# Side-chain edits in a nanobody against a putative quinol monooxygenase

The target, a putative quinol monooxygenase from Marinifilaceae, or possibly one domain of it: MKDQKISIVARILVREGEADTVKAELLKLADLSKSDKGCINYDLHQDKENSNLFFVYENWKNPDALQKHVESTHFTEYMKATELATEEFVVNKMIHIA

The starting binder, a nanobody of 122 residues: QVQLQESGGGLVQAGGSLRLSCAVSGSNFRDNDYGWYRQAPGKQREFVASITSGGTTNYRDSVKGRFTISRDNAKNTVYLQMNSLKPEDTAVYYCNARSYAGGNRFKFRNYWGQGTQVTVSS

The predicted pose of the binder on its target:
């Protein structure tokens, strides 16, 4: 139970005019996050019809790996750099069921 | 969803006062953090003041002692009392709400009003 894989979908809606700035920060975050211990994948997506909308699909080996990721310098610096430009930030923690 | 409506902006002489109001609808007013931001033409939007759901306030250094943010939970309204206004305070003022789902810092939404113009003349 305590070592159960955690799947993540993060939805990030960016304020009008800020998409290029936040995209650059997301690309940096994604590159660094792929090397975090216990990161299985870290896949950044931009919505095809709304350029201000991003999704990240992630899998983490266990809850401890995810916790260390969110405590990392690169995650904390991403949040500081983008939180004013971010209209919505929603992380769904999921289990794989099919 | 949170909807924000600012009012109370206008033209005022330097040294004067204005009170901005931000009417909040669409969700539980008490649980949100609120702030005021401002933007002058050609400049980035900048922080002015904030108030947490617990009532803790914070201010940009240049407005401390002159501006006071407050919230009225009975009226679902956030206020910015602006005293001793200076020409440098001229800007569009925006109300901001940050809503956290269950206090989770990884589930938040920012909401913005459309802004109210404040013009301070000498």

The site comprises a target strand, Glu87 to Asn92, the helical residues Val70, Phe75, Met79, Glu83 and Leu84, and the loop residues Arg15 and Thr86. The binder meets it mainly through its CDR3 loop, whose backbone hydrogen-bonds to the strand. Numbering is sequential along each chain, not by an antibody scheme. All structures and changes in binding described here are predictions rather than measurements.

## 1. Positions 98 and 106

With lysine in place of Arg98 and valine in place of Phe106, binding is predicted to be reduced. In the starting binder, Arg98 forms a salt bridge with the target's Glu83, and Phe106 packs against the target's Val70, Phe75, Phe89 and Val91. Valine may be too short for that hydrophobic pocket, but the design has no reliable pose, and the edits cannot be separated.

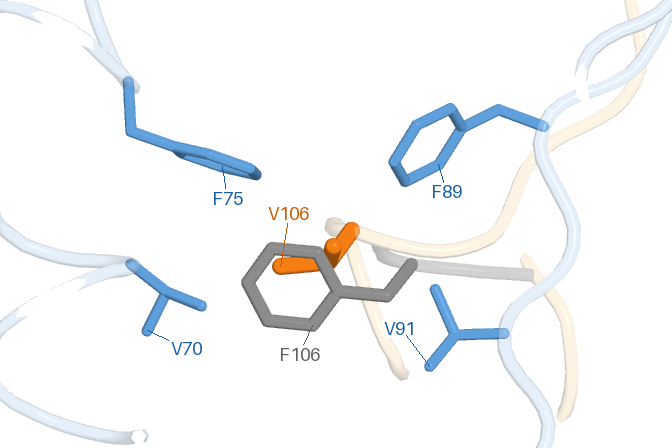
Valine in place of Phe106 near Val70, Phe75, Phe89 and Val91, with the old side chain gray, the new one orange and target residues blue. Here and below, any dashes link polar atoms that lie close in one sampled model; the text goes by what most predictions agree on, which may be fewer bonds.

## 2. Position 110

Introducing histidine in place of Asn110 lowers the predicted affinity. Asn110 hydrogen-bonds to the target's backbone at Glu83 and Thr86, and pairs backbone to backbone with Glu87. No dependable pose emerges for histidine, whose rigid ring perhaps cannot reproduce the amide's bonding geometry.

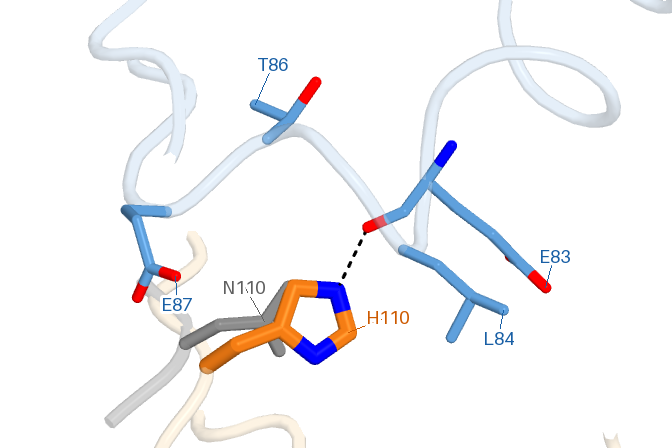
Histidine in place of Asn110, with the target's Glu83, Leu84, Thr86 and Glu87.

## 3. Positions 106 and 108

When leucine stands in place of both Phe106 and Phe108, modelled binding gets much worse. Phe108 ordinarily rests against the target's Met79, Thr86 and Phe89, so both rings cover largely nonpolar surface. Shrinking them together leaves the pose uncertain, without showing which loss matters.

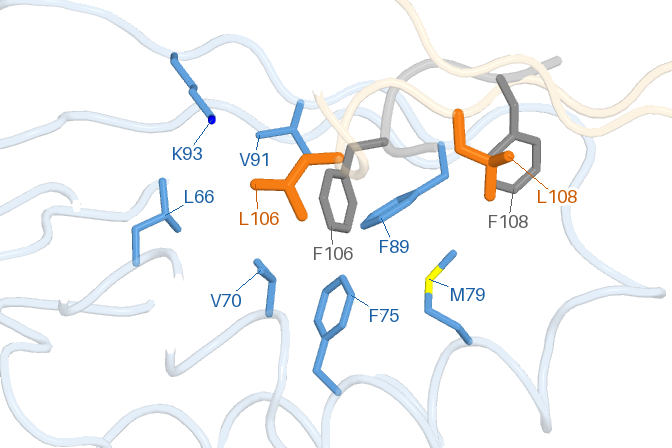
Leucine in place of Phe106 and Phe108, near the target's Val70, Phe75, Met79, Phe89 and Val91.

## 4. Positions 106 and 109

With glycine in place of Phe106 and lysine in place of Arg109, binding is expected to be greatly reduced. Lysine retains the charge that pairs Arg109 with the target's Glu88, whereas glycine offers the pocket no side chain and loosens the backbone. Glycine is thus the likelier cause, though neither edit is isolated and no pose is convincing.

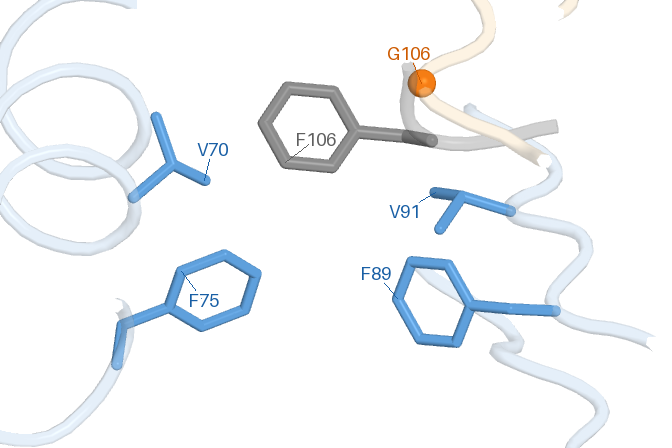
Glycine in place of Phe106, with the target's Val70, Phe75, Phe89 and Val91.

## 5. Position 104

Introducing aspartate in place of Asn104 raises the predicted affinity. Neither residue at this CDR3 position touches the target consistently, so the contacts do not explain the gain. The edit is carried forward, and this becomes the best design so far.

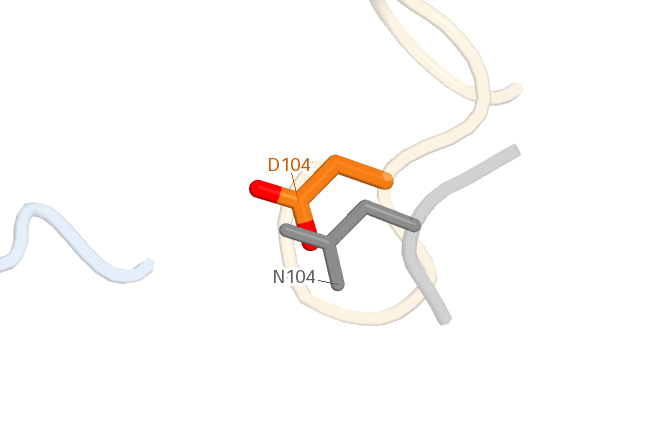
Aspartate in place of Asn104, with no target residue near enough to be drawn.

## 6. Positions 106 and 109

As for leucine in place of Phe106 together with tryptophan in place of Arg109, computed binding gets better. Leu106 preserves the packing against the target's Val70, Phe75, Phe89 and Val91, and the backbone hydrogen bond to Val91. Trp109 gives up the salt bridge to the target's Glu88, but lies against both that residue and Val90.

Covering valine with a broad ring may be worth more than an exposed ion pair, although the credit cannot be divided between the edits. Both join Asp104 in the best design so far.

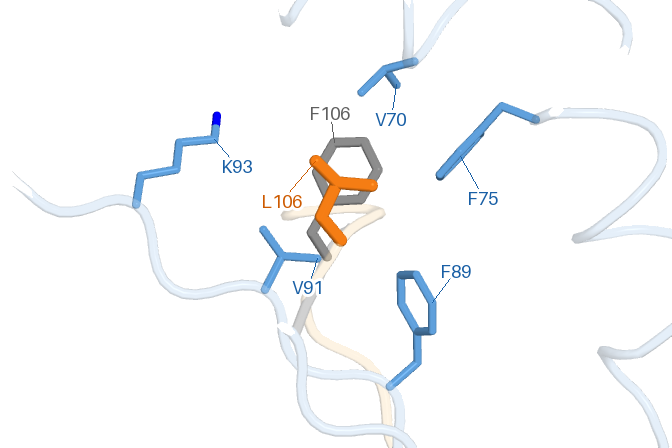
Leucine in place of Phe106, with the target's Val70, Phe75, Phe89, Val91 and Lys93.

## 7. Position 106

With glutamine in place of Leu106, binding is predicted to be sharply reduced. The backbone hydrogen bond to the target's Val91 survives, but the side-chain packing in the pocket disappears. Glutamine is close to leucine in size, which suggests that polarity is the difficulty: an amide gains little among valines and phenylalanines in exchange for leaving water.

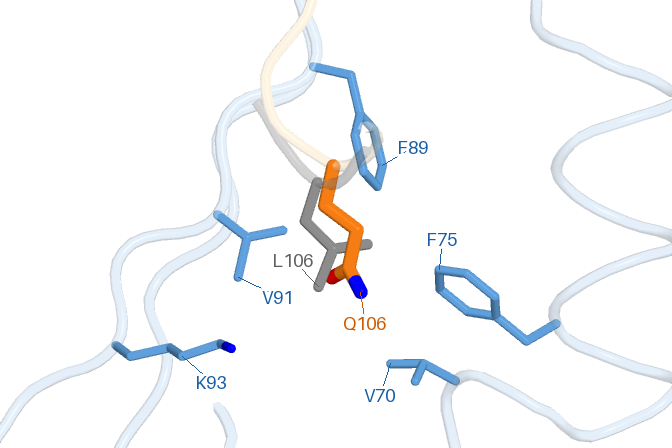
Glutamine in place of Leu106, with the target's Val70, Phe75, Phe89, Val91 and Lys93.

## 8. Positions 109 and 110

Introducing arginine in place of Trp109 and glutamine in place of Asn110 lowers the expected affinity. Gln110 keeps asparagine's hydrogen bonds and adds packing on the target's Glu87. Arg109 restores the salt bridge to the target's Glu88 but leaves Val90. The binder's Lys107 also loses contact with Val90, and its Phe108 with Thr86. The lost packing plausibly outweighs the recovered ion pair.

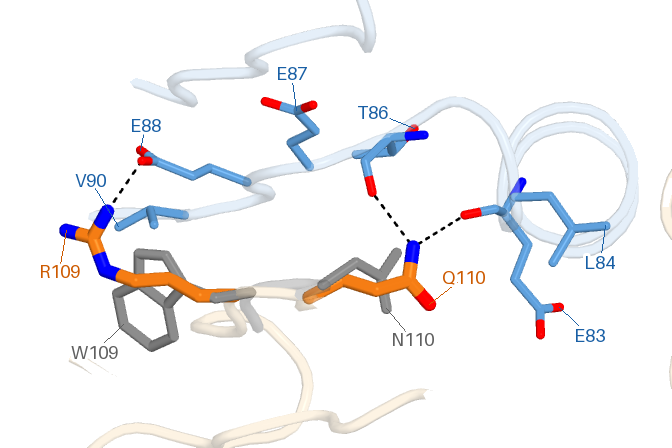
Arginine in place of Trp109 and glutamine in place of Asn110, near the target's Glu83, Thr86, Glu87, Glu88 and Val90.

## 9. Position 109

When it comes to isoleucine in place of Trp109, predicted binding gets worse. Isoleucine touches the target's Glu88 but not Val90, so hydrophobicity without tryptophan's reach appears insufficient. The target's Glu83 also loses its salt bridge with the binder's Arg98 and its hydrogen bond with Asn110.

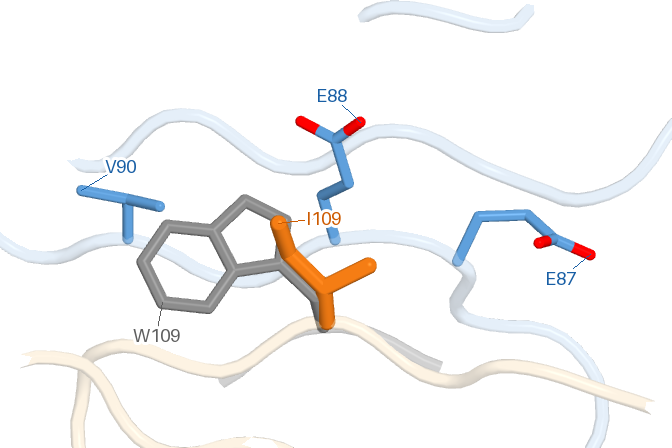
Isoleucine in place of Trp109, with the target's Glu87, Glu88 and Val90.

## 10. Positions 53, 99, 106 and 109

With alanine in place of both Ser53 and Ser99, phenylalanine in place of Leu106 and lysine in place of Trp109, binding is presumably reduced. Positions 53, in CDR2, and 99 make no lasting target contact before or after, and Phe106 makes the same contacts as leucine. Lys109 reaches only the target's Glu88, making the loss of Val90 a possible cause. New hydrogen bonds, from the binder's Arg98 to the target's Glu83 backbone and from its Trp112 to Glu87, do not appear to compensate.

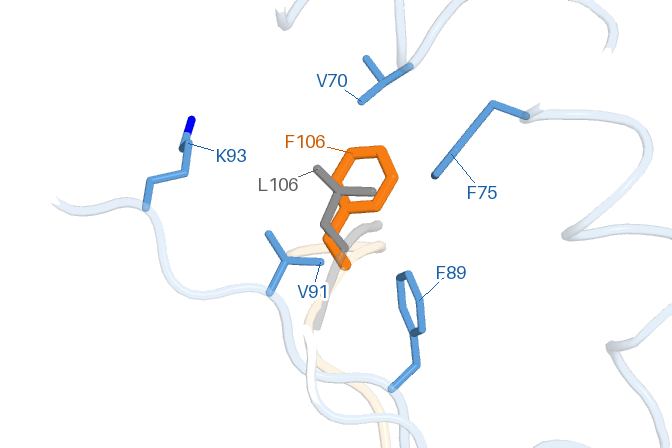
Phenylalanine in place of Leu106, with the target's Val70, Phe75, Phe89, Val91 and Lys93.

## 11. Positions 53, 98, 109 and 110

Introducing alanine in place of Ser53, lysine in place of Arg98, arginine in place of Trp109 and glutamine in place of Asn110 keeps the predicted affinity about level. Lys98 and Arg109 touch the target's Glu83 and Glu88, respectively, without salt bridges, while Gln110 retains its hydrogen bonds. The binder's Lys107 gains a hydrogen bond to the target's Val91 backbone, but Val90 is no longer packed by positions 107 and 109, nor Met79 by Phe108.

The contacts do not clearly explain why this holds level when design 8 does not; evidently the loss of tryptophan can be offset. None of these edits is retained here.

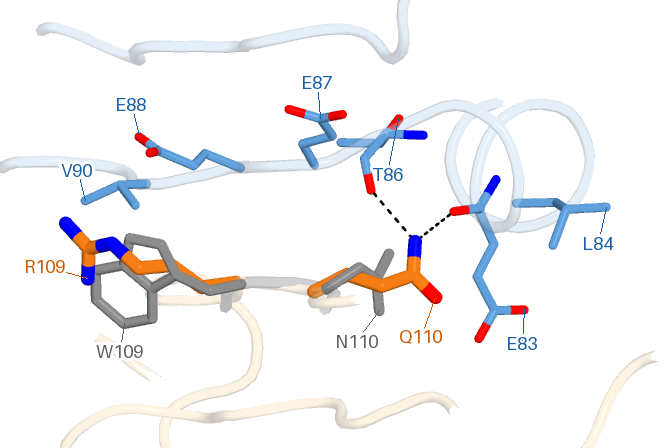
Arginine in place of Trp109 and glutamine in place of Asn110, beside the target's Glu83, Thr86, Glu87, Glu88 and Val90.

## 12. Positions 106 and 108

With valine in place of Leu106 and proline in place of Phe108, modelled binding gets far worse. Both side chains shrink, and proline lacks the backbone NH with which position 108 could bond to the target's Phe89. Packing and strand pairing may therefore suffer together, though there is no trustworthy pose to confirm it.

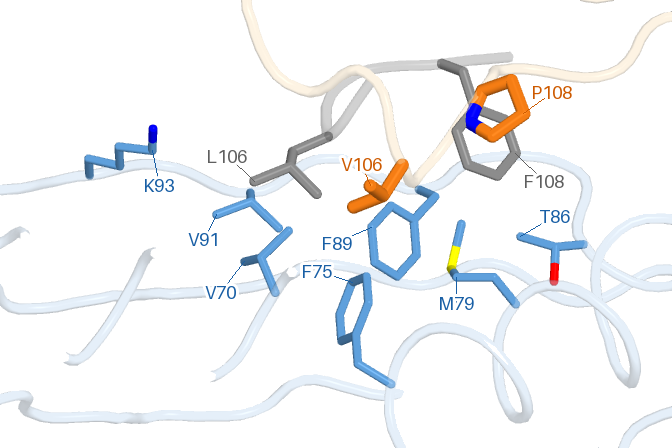
Valine in place of Leu106 and proline in place of Phe108, laid onto the earlier design's pose near the target's Phe75, Met79, Phe89 and Val91.

## 13. Positions 98, 106, 108 and 110

With lysine in place of Arg98, isoleucine in place of Leu106, glutamine in place of Phe108 and aspartate in place of Asn110, binding is expected to be much reduced. The pose is unresolved, and no single edit can be blamed. Glutamine would put a polar group against the target's Met79 and Phe89, while aspartate would replace a hydrogen-bond donor with a negative charge near its Glu83 and Glu87.

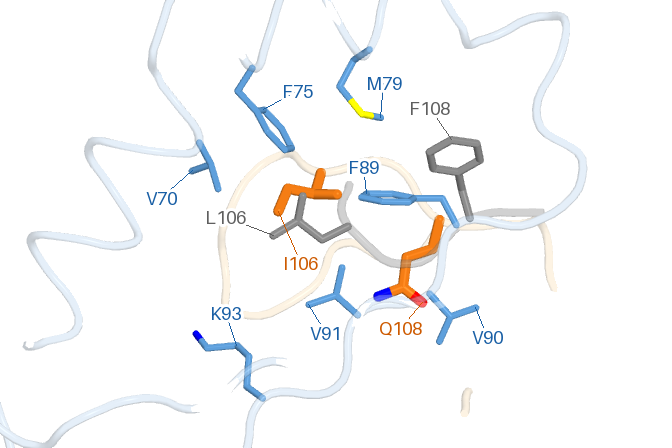
Isoleucine in place of Leu106 and glutamine in place of Phe108, near the target's Val70, Phe75, Met79, Phe89 and Val91.

## 14. Positions 107 and 110

Introducing valine in place of Lys107 and tryptophan in place of Asn110 greatly lowers the predicted affinity. Lys107 had packed on the target's Val90, and Asn110 had bonded to its backbone. A bulky ring may fit poorly where the amide sat, echoing histidine in design 2, but without a reliable pose a contribution from valine remains possible.

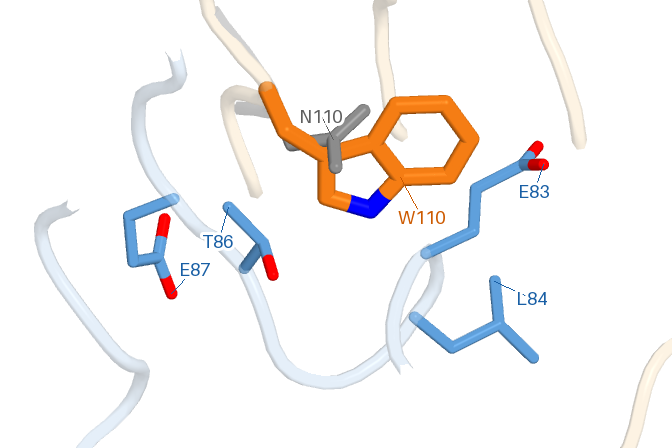
Tryptophan in place of Asn110, with the target's Glu83, Leu84, Thr86 and Glu87.

## 15. Position 108

As for leucine in place of Phe108 alone, computed binding gets much worse. Leu108 keeps its packing and backbone bond with the target's Phe89, but reaches neither Met79 nor Thr86. Lesser rearrangements at the binder's Lys107 and Asn110 do not rescue it. The full ring seems necessary to span this surface, which probably also accounts for design 3, since leucine is accepted at 106.

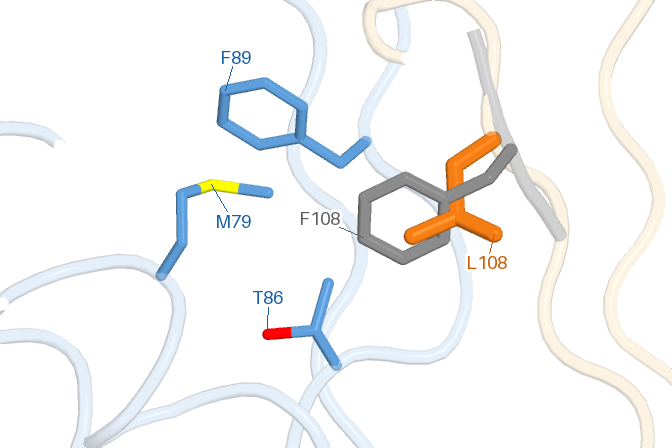
Leucine in place of Phe108, with the target's Met79, Thr86 and Phe89.

## 16. Positions 106 and 109

With tryptophan in place of Leu106 and lysine in place of Trp109, binding is presumably reduced. Trp106 retains leucine's contacts, so the pocket seems able to admit a large ring. Lys109 again misses the target's Val90, and Glu83 loses its bonds to the binder's Arg98 and Asn110. Isoleucine at 109 gives the same pattern, pointing to that position without clearing Trp106.

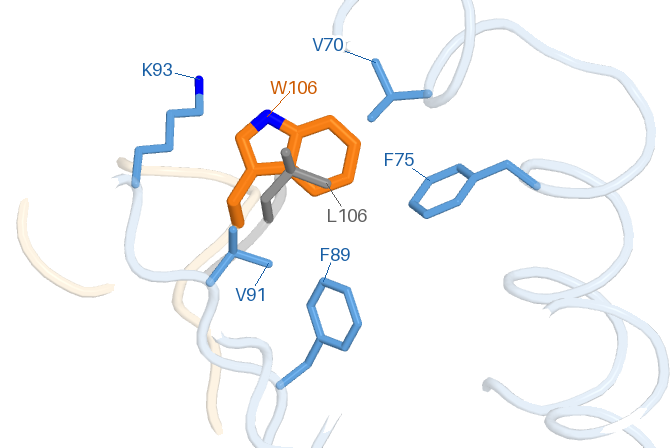
Tryptophan in place of Leu106, with the target's Val70, Phe75, Phe89, Val91 and Lys93.

## 17. Positions 53, 101, 105 and 110

Introducing alanine in place of Ser53, tyrosine in place of Ala101, proline in place of Arg105 and glutamine in place of Asn110 raises the predicted affinity. Gln110 reproduces asparagine's hydrogen bonds to the target's Glu83, Thr86 and Glu87, and the other positions have no persistent target contact before or after. Proline might stiffen the loop, but the contacts do not explain the gain, and no edit is isolated. All four are carried forward.

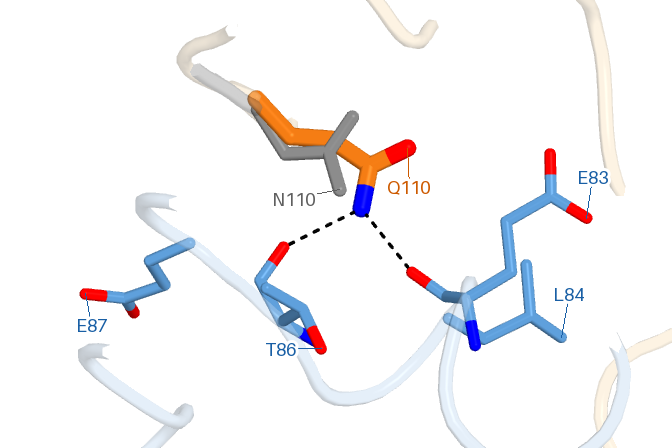
Glutamine in place of Asn110, with the target's Glu83, Leu84, Thr86 and Glu87.

## The resulting interface

The best design overall is design 17: QVQLQESGGGLVQAGGSLRLSCAVSGSNFRDNDYGWYRQAPGKQREFVASITAGGTTNYRDSVKGRFTISRDNAKNTVYLQMNSLKPEDTAVYYCNARSYYGGDPLKFWQYWGQGTQVTVSS

It differs from the start by Ala53, Tyr101, Asp104, Pro105, Leu106, Trp109 and Gln110. Its interface is modelled with confidence, and it is predicted to bind far better than the starting nanobody.

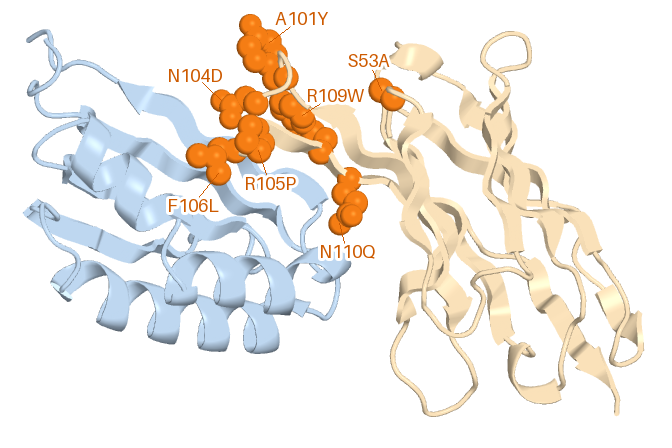
The whole final complex, with the target pale blue, the binder pale orange and side chains that differ from the start as orange spheres.

The predictions favor a CDR3 that pairs with the target's strand through the backbones of positions 106, 108 and 110. Position 106 needs a substantial hydrophobic side chain, such as leucine or phenylalanine, for the pocket of Val70, Phe75, Phe89 and Val91. Position 108 does best with phenylalanine, spanning the target's Met79, Thr86 and Phe89. Tryptophan at 109, covering the target's Glu88 and Val90, is preferred but not indispensable. At 110, asparagine or glutamine suits the target's backbone at Glu83 and Thr86.

Around this core, the binder's Arg98 pairs with Glu83, and its framework Tyr37 and Trp112 pack on Leu84. Its Arg45 remains near the target's like-charged Arg15, a possible repulsion left untested. Loop positions without target contact, notably 104, also matter.

The predictions weigh against a polar side chain at 106, leucine at 108, isoleucine at 109 and histidine at 110. On the weaker evidence of combined edits, they also discourage very small residues at 106, proline or glutamine at 108, lysine at 109, and aspartate or tryptophan at 110.